The target was a type II toxin-antitoxin system RelE/ParE family toxin from Phaeodactylibacter.

Target sequence: MVKKYKVRITPKARQDLSQIVQYLRRSESNTVATNVKRGIMEAIGRLETYPESHEAFKEISTEQVVFRRMLKWEYKIVYTVDKEELVVLVVKIYHSHQRQEEIIDELKS

Starting nanobody, numbered sequentially along the chain: EVQLVESGGGVVQPGGSLRLSCVASRITYPPLNMAWYRQTPGNQRDWLATIIINDITTYADSVKGRFTVSRDNAKNTVYLQMNSLRPEDTALYYCRDKKNGYWGQGTLVTVSS

Structure prediction before any mutation:
Amino acid sequence: MVKKYKVRITPKARQDLSQIVQYLRRSESNTVATNVKRGIMEAIGRLETYPESHEAFKEISTEQVVFRRMLKWEYKIVYTVDKEELVVLVVKIYHSHQRQEEIIDELKS
Amino acid sequence: EVQLVESGGGVVQPGGSLRLSCVASRITYPPLNMAWYRQTPGNQRDWLATIIINDITTYADSVKGRFTVSRDNAKNTVYLQMNSLRPEDTALYYCRDKKNGYWGQGTLVTVSS
């Protein structure tokens, strides 16, 4: 049977999403911001099944912890999977235009 | 071989607090993926909390807001701070190295009015 994971979002990742939404309200529209928030949350929700189907984020992964990265539009969603406890933990949400080295440094520090 | 030793268990009144420690010794790698569990007689071990790289933490719903996991890398030690304890928190508490699946021997927490 297909295993179903509980998907959780860290406080930092919730803050990331809030900042993205606030930026879009200011720079685009309330309609765009609402649609982007909904789309990102729907993509995160789909991680409850087959969460290991997305690309490993090798630059920050270790032999002890594998991080994965999913793309939704121009946004990247970084998460980890605990296969034993059936938990997906979203740890970072960022726009593709952010420098990858900055994201790696943040998650490795 | 990795050895995990829990300590800090004891008897406490409802509403009280305890801090558990888990010291990892003979470890040849950083203990970056560590978790706490508890077990009552006749039941499976219940997962409580995990701490991974960069002190990223996650909690079971039953303990979120009351329990806090933290780490001191210089001492290879992971802590479980337990606040607002309830009688149903009475259990044998274990830490686990999730990389290789090692368990400690457990430390007993009794919450008794």
């Amino acid at each position: 049977m297909v295993k179903k994971y509980k998907v959780r979002i860290t406080p930092k990742a919730r803050q990331d999403l809030s900042q993205i939404v606030q930026y879009l309200r200011r720079s685009e529209s309330n309609t765009v911001a609402t649609n982007v928030k909904r789309g990102i949350m729907e993509a995160i929700g789909r991680l409850e099944t087959y969460p290991e189907s997305h690309e490993a984020f090798k630059e920050i992964s270790t032999e002890q912890v594998v991080f994965r990265r999913m793309l939704k539009w121009e946004y990247k969603i970084v998460y980890t999977v605990d296969k034993e406890e059936l938990v997906v933990l979203v740890v970072k949400i960022y726009h593709s235009h952010q420098r990858q080295e900055e994201i790696i440094d943040e998650l490795k520090s | 071989e990795v050895q995990l030793v829990e300590s800090g268990g004891g008897v406490v009144q409802p509403g009280g607090s305890l801090r558990l420690s888990c010291v990892a010794s003979r470890i040849t790698y950083p203990p970056l993926n560590m978790a706490w569990y508890r077990q009552t007689p006749g039941n499976q071990r219940d997962w409580l909390a995990t701490i991974i790289i960069n002190d990223i933490t996650t909690y079971a719903d039953s303990v979120k807001g009351r329990f806090t996991v933290s780490r001191d890398n210089a001492k290879n030690t992971v802590y479980l701070q337990m606040n607002s304890l309830r009688p149903e928190d009475t259990a044998l508490y274990y830490c686990r190295d999730k990389k290789n699946g090692y368990w400690g021997q457990g430390t007993l927490v009794t919450v008794s009015s």

All structures and outcomes here were computed, and none was confirmed by experiment.

## Variant 1: I52R

With I52R in place, the binder was predicted to fall far behind the starting design. I52, in CDR2, had rested against the target's V65 and F67, whereas the arginine variant could not be placed reliably on the target. A long, charged side chain probably suited this hydrophobic patch poorly. The starting sequence remained the working design.

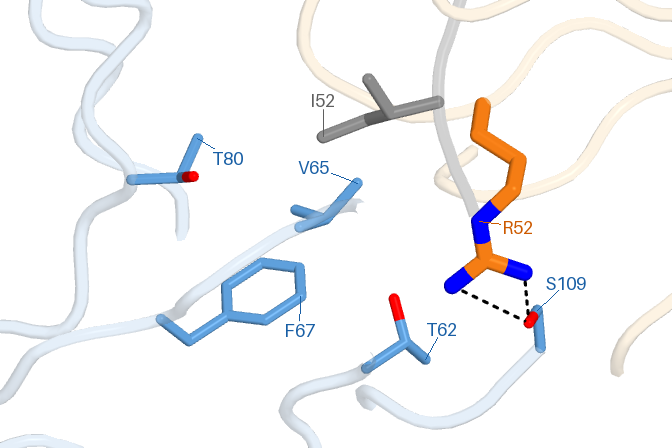
I52R near target V65 and F67, with the old side chain in gray, the new one in orange and target residues in blue. Here and below, any dashes link polar atoms that lie close in one sampled model; the text follows the consensus of the predictions, so the two can differ.

## Variant 2: L32K

Making L32K in CDR1 lowered predicted binding. Like leucine, lysine lay against the target's Q64 and hydrogen-bonded to it through the backbone, so the local contacts did not explain the drop. Farther away, binder N54 lost touch with target L107. Leucine was kept.

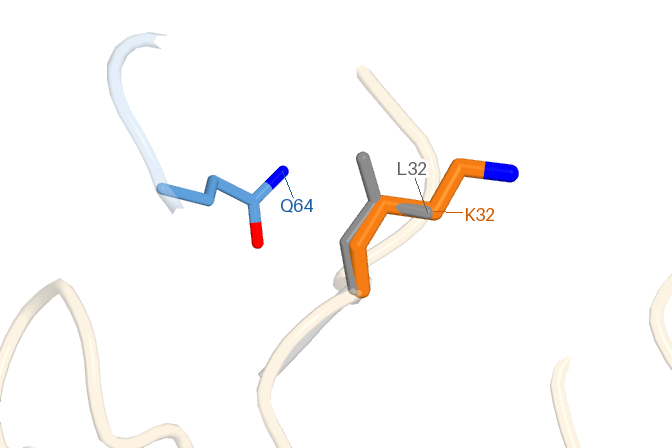
L32K beside target Q64.

## Variant 3: L32F

With L32F introduced, the predicted affinity fell. Phenylalanine preserved the backbone hydrogen bond to target Q64 but no longer nestled against that residue. The rigid ring may have fitted less well than branched leucine, which stayed in the working design.

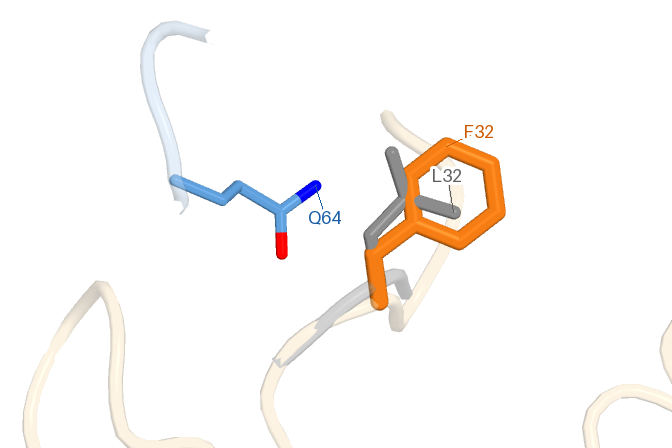
L32F and the target's Q64.

## Variant 4: P30Q+T57S

Carrying P30Q+T57S, the binder appeared in the prediction to outbind the working design. In CDR1, Q30 made the same backbone hydrogen bond to target Q64 as proline had. In CDR2, S57 only grazed target L89, as threonine had. These unchanged contacts offered no explanation, and neither mutation could be credited alone. Both entered the working design.

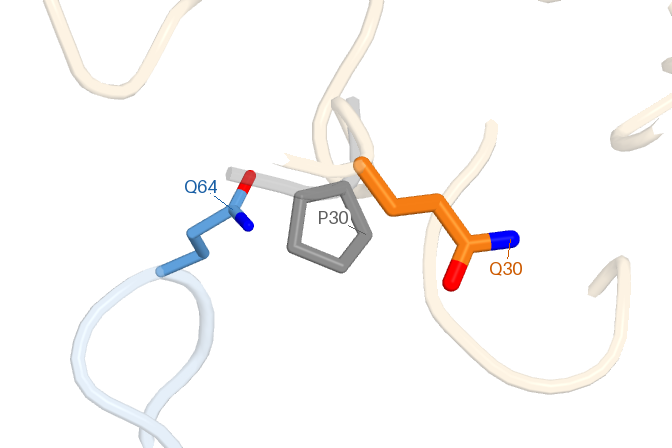
P30Q next to target Q64.

## Variant 5: N54D+S57P

When N54D+S57P was made in CDR2, predicted binding dropped sharply. N54 had hydrogen-bonded to the backbone of target E106 and S109 and leaned on S109, while S57 had only brushed L89. The variant had no dependable binding pose. Aspartate might have been repelled near E106, or proline might have distorted the backbone, but the effects could not be separated. Both were discarded.

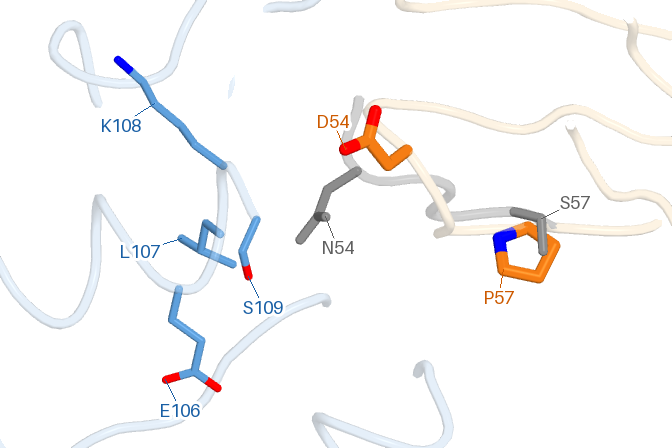
N54D+S57P, shown with target E106, L107, K108 and S109.

## Variant 6: K98R

The computed affinity declined with K98R. In CDR3, K98 had formed salt bridges with the target's D82, E84 and E85. Arginine kept D82 and E84 but missed E85, and binder Y37 also stopped resting on E85. Since the charge was conserved, lysine's compact tip probably fitted this acidic cluster better than the broad guanidinium group. K98 was retained.

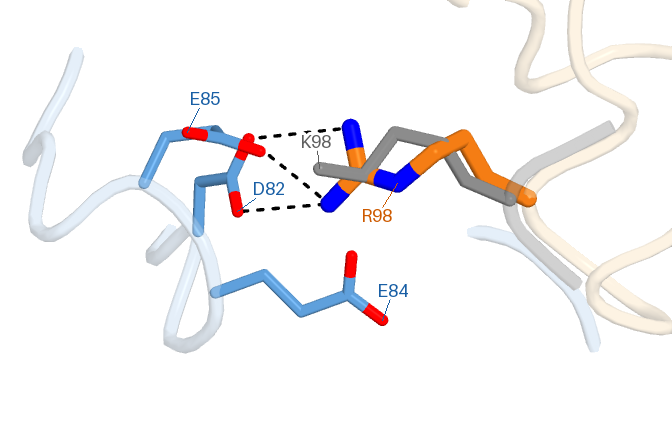
K98R at target D82, E84 and E85.

## Variant 7: S57L

With S57L in place, the binder was predicted to underperform the working design. Leucine, like serine, hardly reached target L89. Binder I56 gained contact with target F67, but N33 and N54 lost their hydrogen bonds to the backbone of target Q64 and E106, respectively. The extra bulk may have shifted the binder without adding useful packing of its own. Serine stayed.

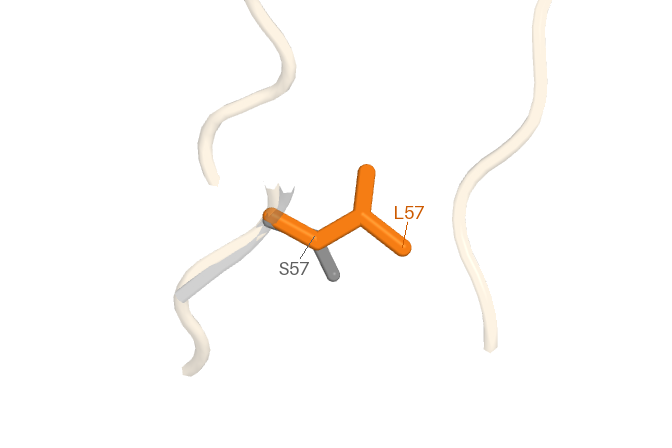
S57L, with no target residue near enough to be drawn.

## Variant 8: Y29D+N33I

Making Y29D+N33I in CDR1 reduced modelled binding. Y29 had skimmed target Q64, and aspartate put a negative charge near target E63. I33 still lay against target V65 but lacked asparagine's hydrogen bond to the Q64 backbone. The binder also lost K99's salt bridge to E63 and N54's bond to E106. Either repulsion or the missing amide could have contributed, and neither mutation was kept.

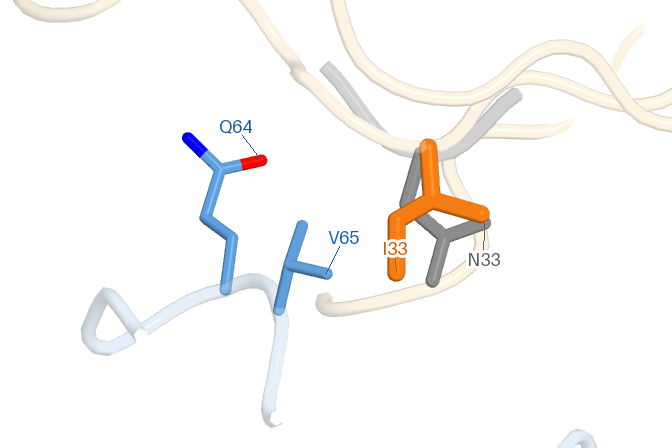
N33I with target Q64 and V65.

## Variant 9: I53K

With I53K introduced in CDR2, the predicted affinity held about steady. Lysine maintained isoleucine's contact with target F67 and added a hydrogen bond to the backbone of target I60. Its hydrocarbon stem could apparently stand in for isoleucine, though the new bond brought no clear benefit. The working design kept I53.

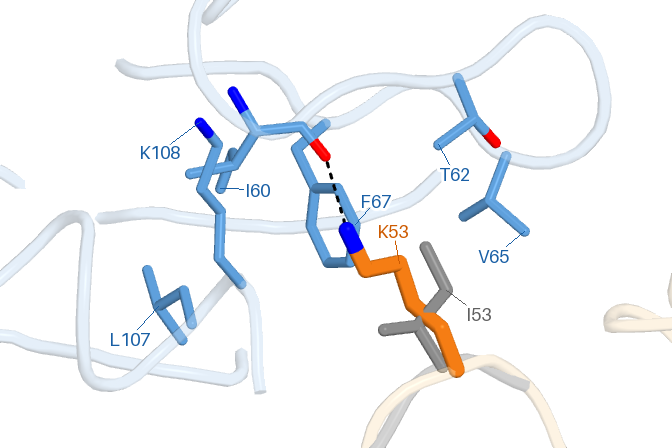
I53K among target I60, T62, V65, F67, L107 and K108.

## Variant 10: P31I

The binder bearing P31I appeared weaker than the working design in the prediction. Both proline and isoleucine made only glancing contact with target Q64, so the contacts left the loss unexplained. Proline may have helped hold CDR1 in shape, and it was retained.

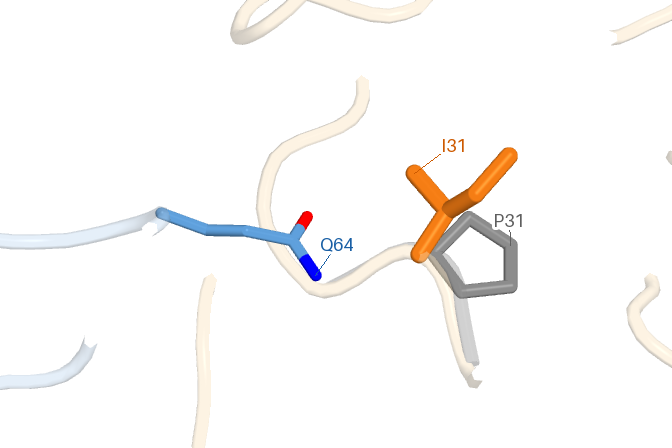
P31I near target Q64.

## Variant 11: I52R

When I52R was made again, now alongside Q30 and S57, predicted binding went down steeply. Isoleucine had still been seated against target V65 and F67, and arginine again left the pose uncertain. The repeat supported the inference that this patch suited a nonpolar side chain. I52 stayed.

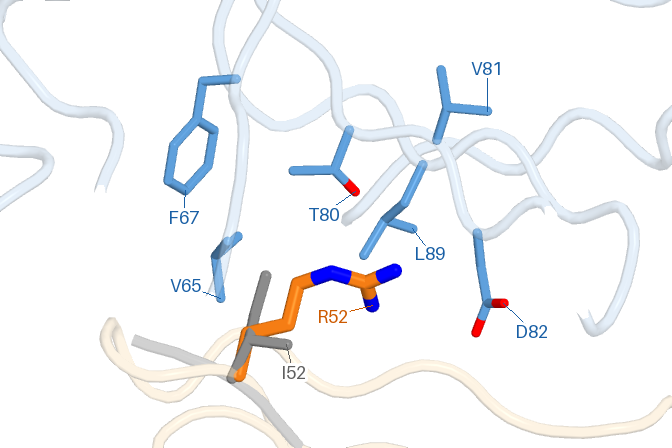
I52R laid onto the earlier design's pose, near target V65, F67 and L89.

## Variant 12: P31L+N33P

With P31L+N33P introduced, the computed affinity fell. L31 touched target Q64 as lightly as proline had. P33 sat against Q64 and V65 but could not donate asparagine's hydrogen bond. Binder Q30 and L32 lost their backbone bonds to Q64, and I52 came away from target F67, although N54 and K99 gained bonds to the backbone of target K108 and E63. Moving the proline probably reshaped CDR1, but neither mutation could be singled out. Both were dropped.

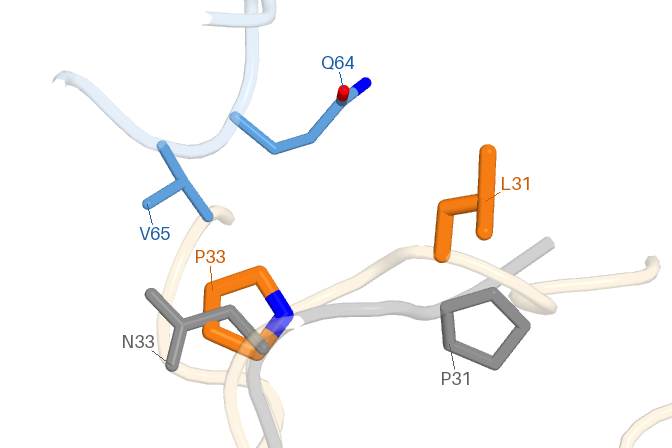
P31L+N33P beside target Q64 and V65.

## Variant 13: K98H

With K98H in place, the binder was predicted to do far worse than the working design. Lysine had bridged target D82, E84 and E85, while the histidine variant yielded no trustworthy pose. Histidine is shorter and mostly uncharged at neutral pH. Together with K98R, this suggested that the cluster called for both lysine's charge and its shape, and K98 remained.

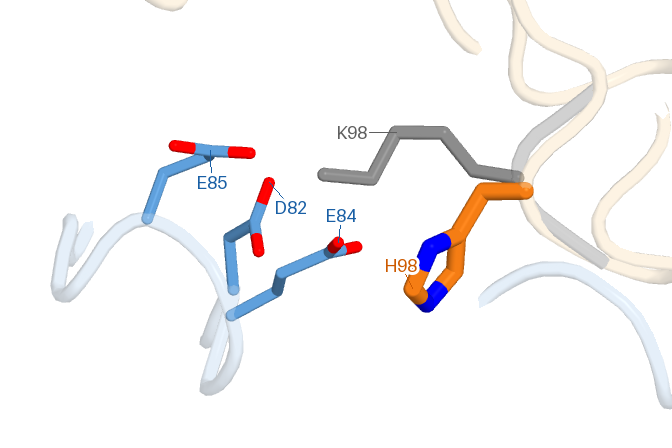
K98H laid onto the earlier design's pose, with target D82, E84 and E85.

## Variant 14: N33T

Making N33T lowered predicted binding. Asparagine had hydrogen-bonded to the target's Q64 backbone and rested on V65, but the shorter threonine scarcely met either. Binder N54 also lost its bond to target E106. Every replacement at position 33 had removed the bond to Q64, and this lone mutation suggested that the amide's reach mattered. N33 was kept.

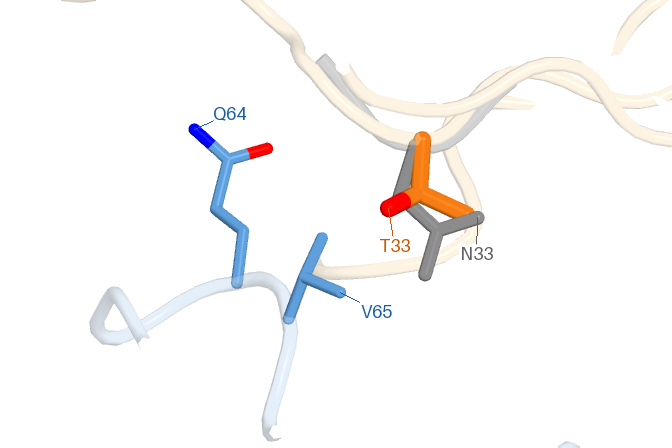
N33T near target Q64 and V65.

## Variant 15: T58Y

With T58Y introduced in CDR2, the predicted affinity rose. Threonine had contacted only target L89. Tyrosine lay across D82, V87 and L89 and hydrogen-bonded to D82. Its ring probably covered the hydrophobic strand surface more fully, while its hydroxyl suited the acid at the edge. Y58 joined the working design.

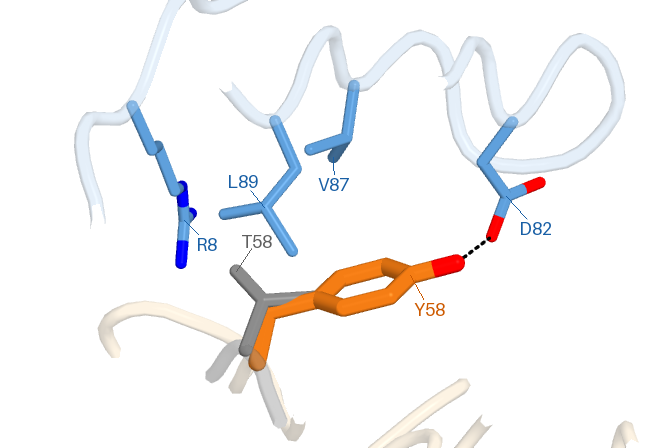
T58Y with target R8, D82, V87 and L89.

## Variant 16: N54Q

The binder with N54Q was predicted to roughly match the working design. Asparagine had bonded to the backbone of target E106 and S109 and leaned on S109, whereas glutamine made no lasting contact. Those interactions at the target's C-terminus therefore seemed to contribute little, so their loss probably did not explain the earlier drops. N54 stayed.

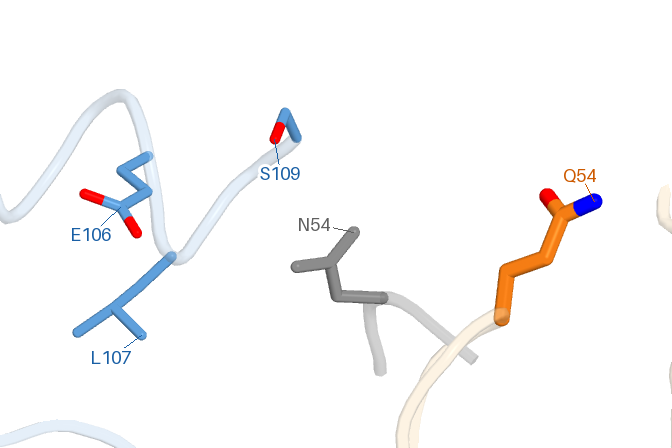
N54Q near target E106, L107 and S109.

## Variant 17: L32G

When L32G was made, modelled binding fell a long way. Glycine lost leucine's packing and backbone hydrogen bond with target Q64, leaving only a faint touch. Binder Q30 also lost its bond to Q64, N33 left target V65, and N54 left S109. Without a side chain here, CDR1 may have become too flexible to hold its contacts. Leucine, which had also outperformed lysine and phenylalanine, was retained.

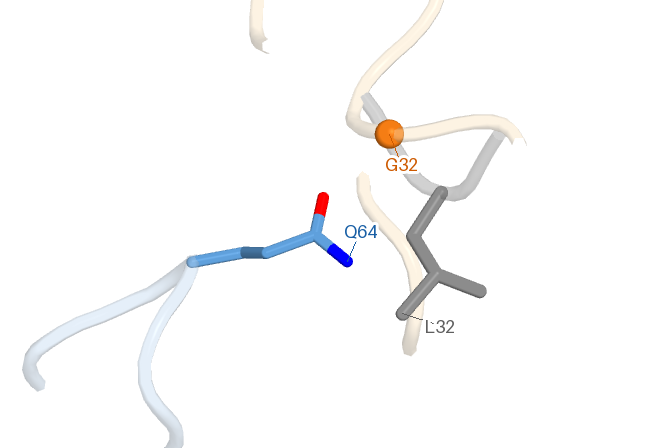
L32G at target Q64, with the old binder laid onto the new pose.

## Variant 18: Y59R

The predicted affinity barely moved with Y59R in CDR2. The hydrogen bond to target R8 came from the binder's backbone and survived, which probably explained the tolerance. Elsewhere, binder N33 gained a backbone bond to target Q64, binder K64 no longer sat near the similarly charged R8, and K99 stopped lying against target E63. Y59 was kept.

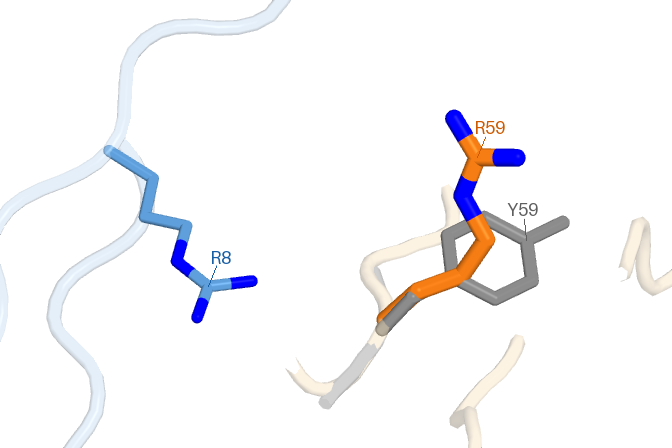
Y59R beside target R8.

## Variant 19: D55S

With D55S in place, the binder was predicted to outbind the working design. This CDR2 aspartate had made no persistent contact, and serine only brushed target S109. The gains lay elsewhere: binder L32 met target T62, I53 met V65, and N54 hydrogen-bonded to the K108 backbone. Removing a negative charge near the target's C-terminus may have let the loop settle closer. The mutation was carried forward.

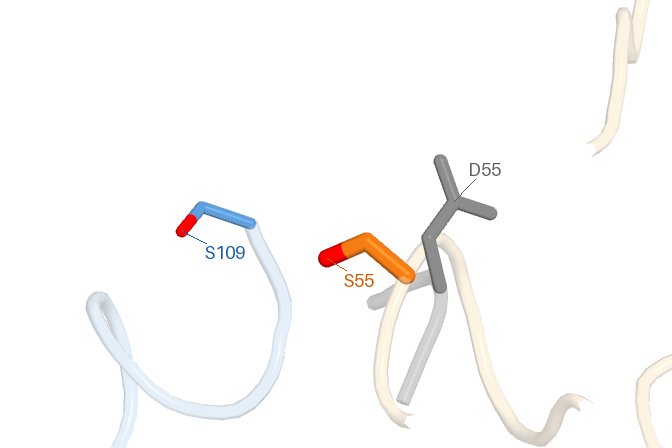
D55S near target S109.

## The final design

The best design overall combined P30Q+D55S+T57S+T58Y. It had a confidently modelled interface and was predicted to bind far better than the starting nanobody.

Final sequence: EVQLVESGGGVVQPGGSLRLSCVASRITYQPLNMAWYRQTPGNQRDWLATIIINSISYYADSVKGRFTVSRDNAKNTVYLQMNSLRPEDTALYYCRDKKNGYWGQGTLVTVSS

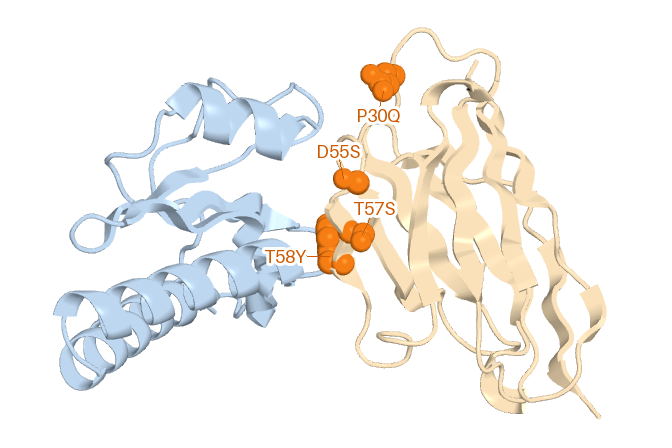
The final complex, with the target in pale blue, the binder in pale orange and side chains that differ from the start as orange spheres.

## What this target wants from a binder

The predictions favored lysine at binder position 98, facing the target's acidic D82, E84 and E85, and nonpolar isoleucine at 52, against V65 and F67. Around target Q64, they favored an intact CDR1, with proline at 31, leucine at 32 and asparagine's amide at 33. Tyrosine at 58 suited the mixed surface of D82, V87 and L89, and neutral serine was preferred to aspartate at 55. Q30 and S57 were supported only as a pair.

Other binder contacts persisted but were never mutated: Y37 with target E85, W47 with E85 and V87, and salt bridges from D61 to K6 and R8, R96 to E84, and K99 to E63. Positions 53, 54 and 59 each tolerated a substitution without a predicted gain.

The predictions argued most strongly against arginine at 52, histidine at 98, glycine at 32 and the N54D+S57P pair. They also disfavored arginine at 98, leucine at 57, and every other replacement tried at 31 to 33.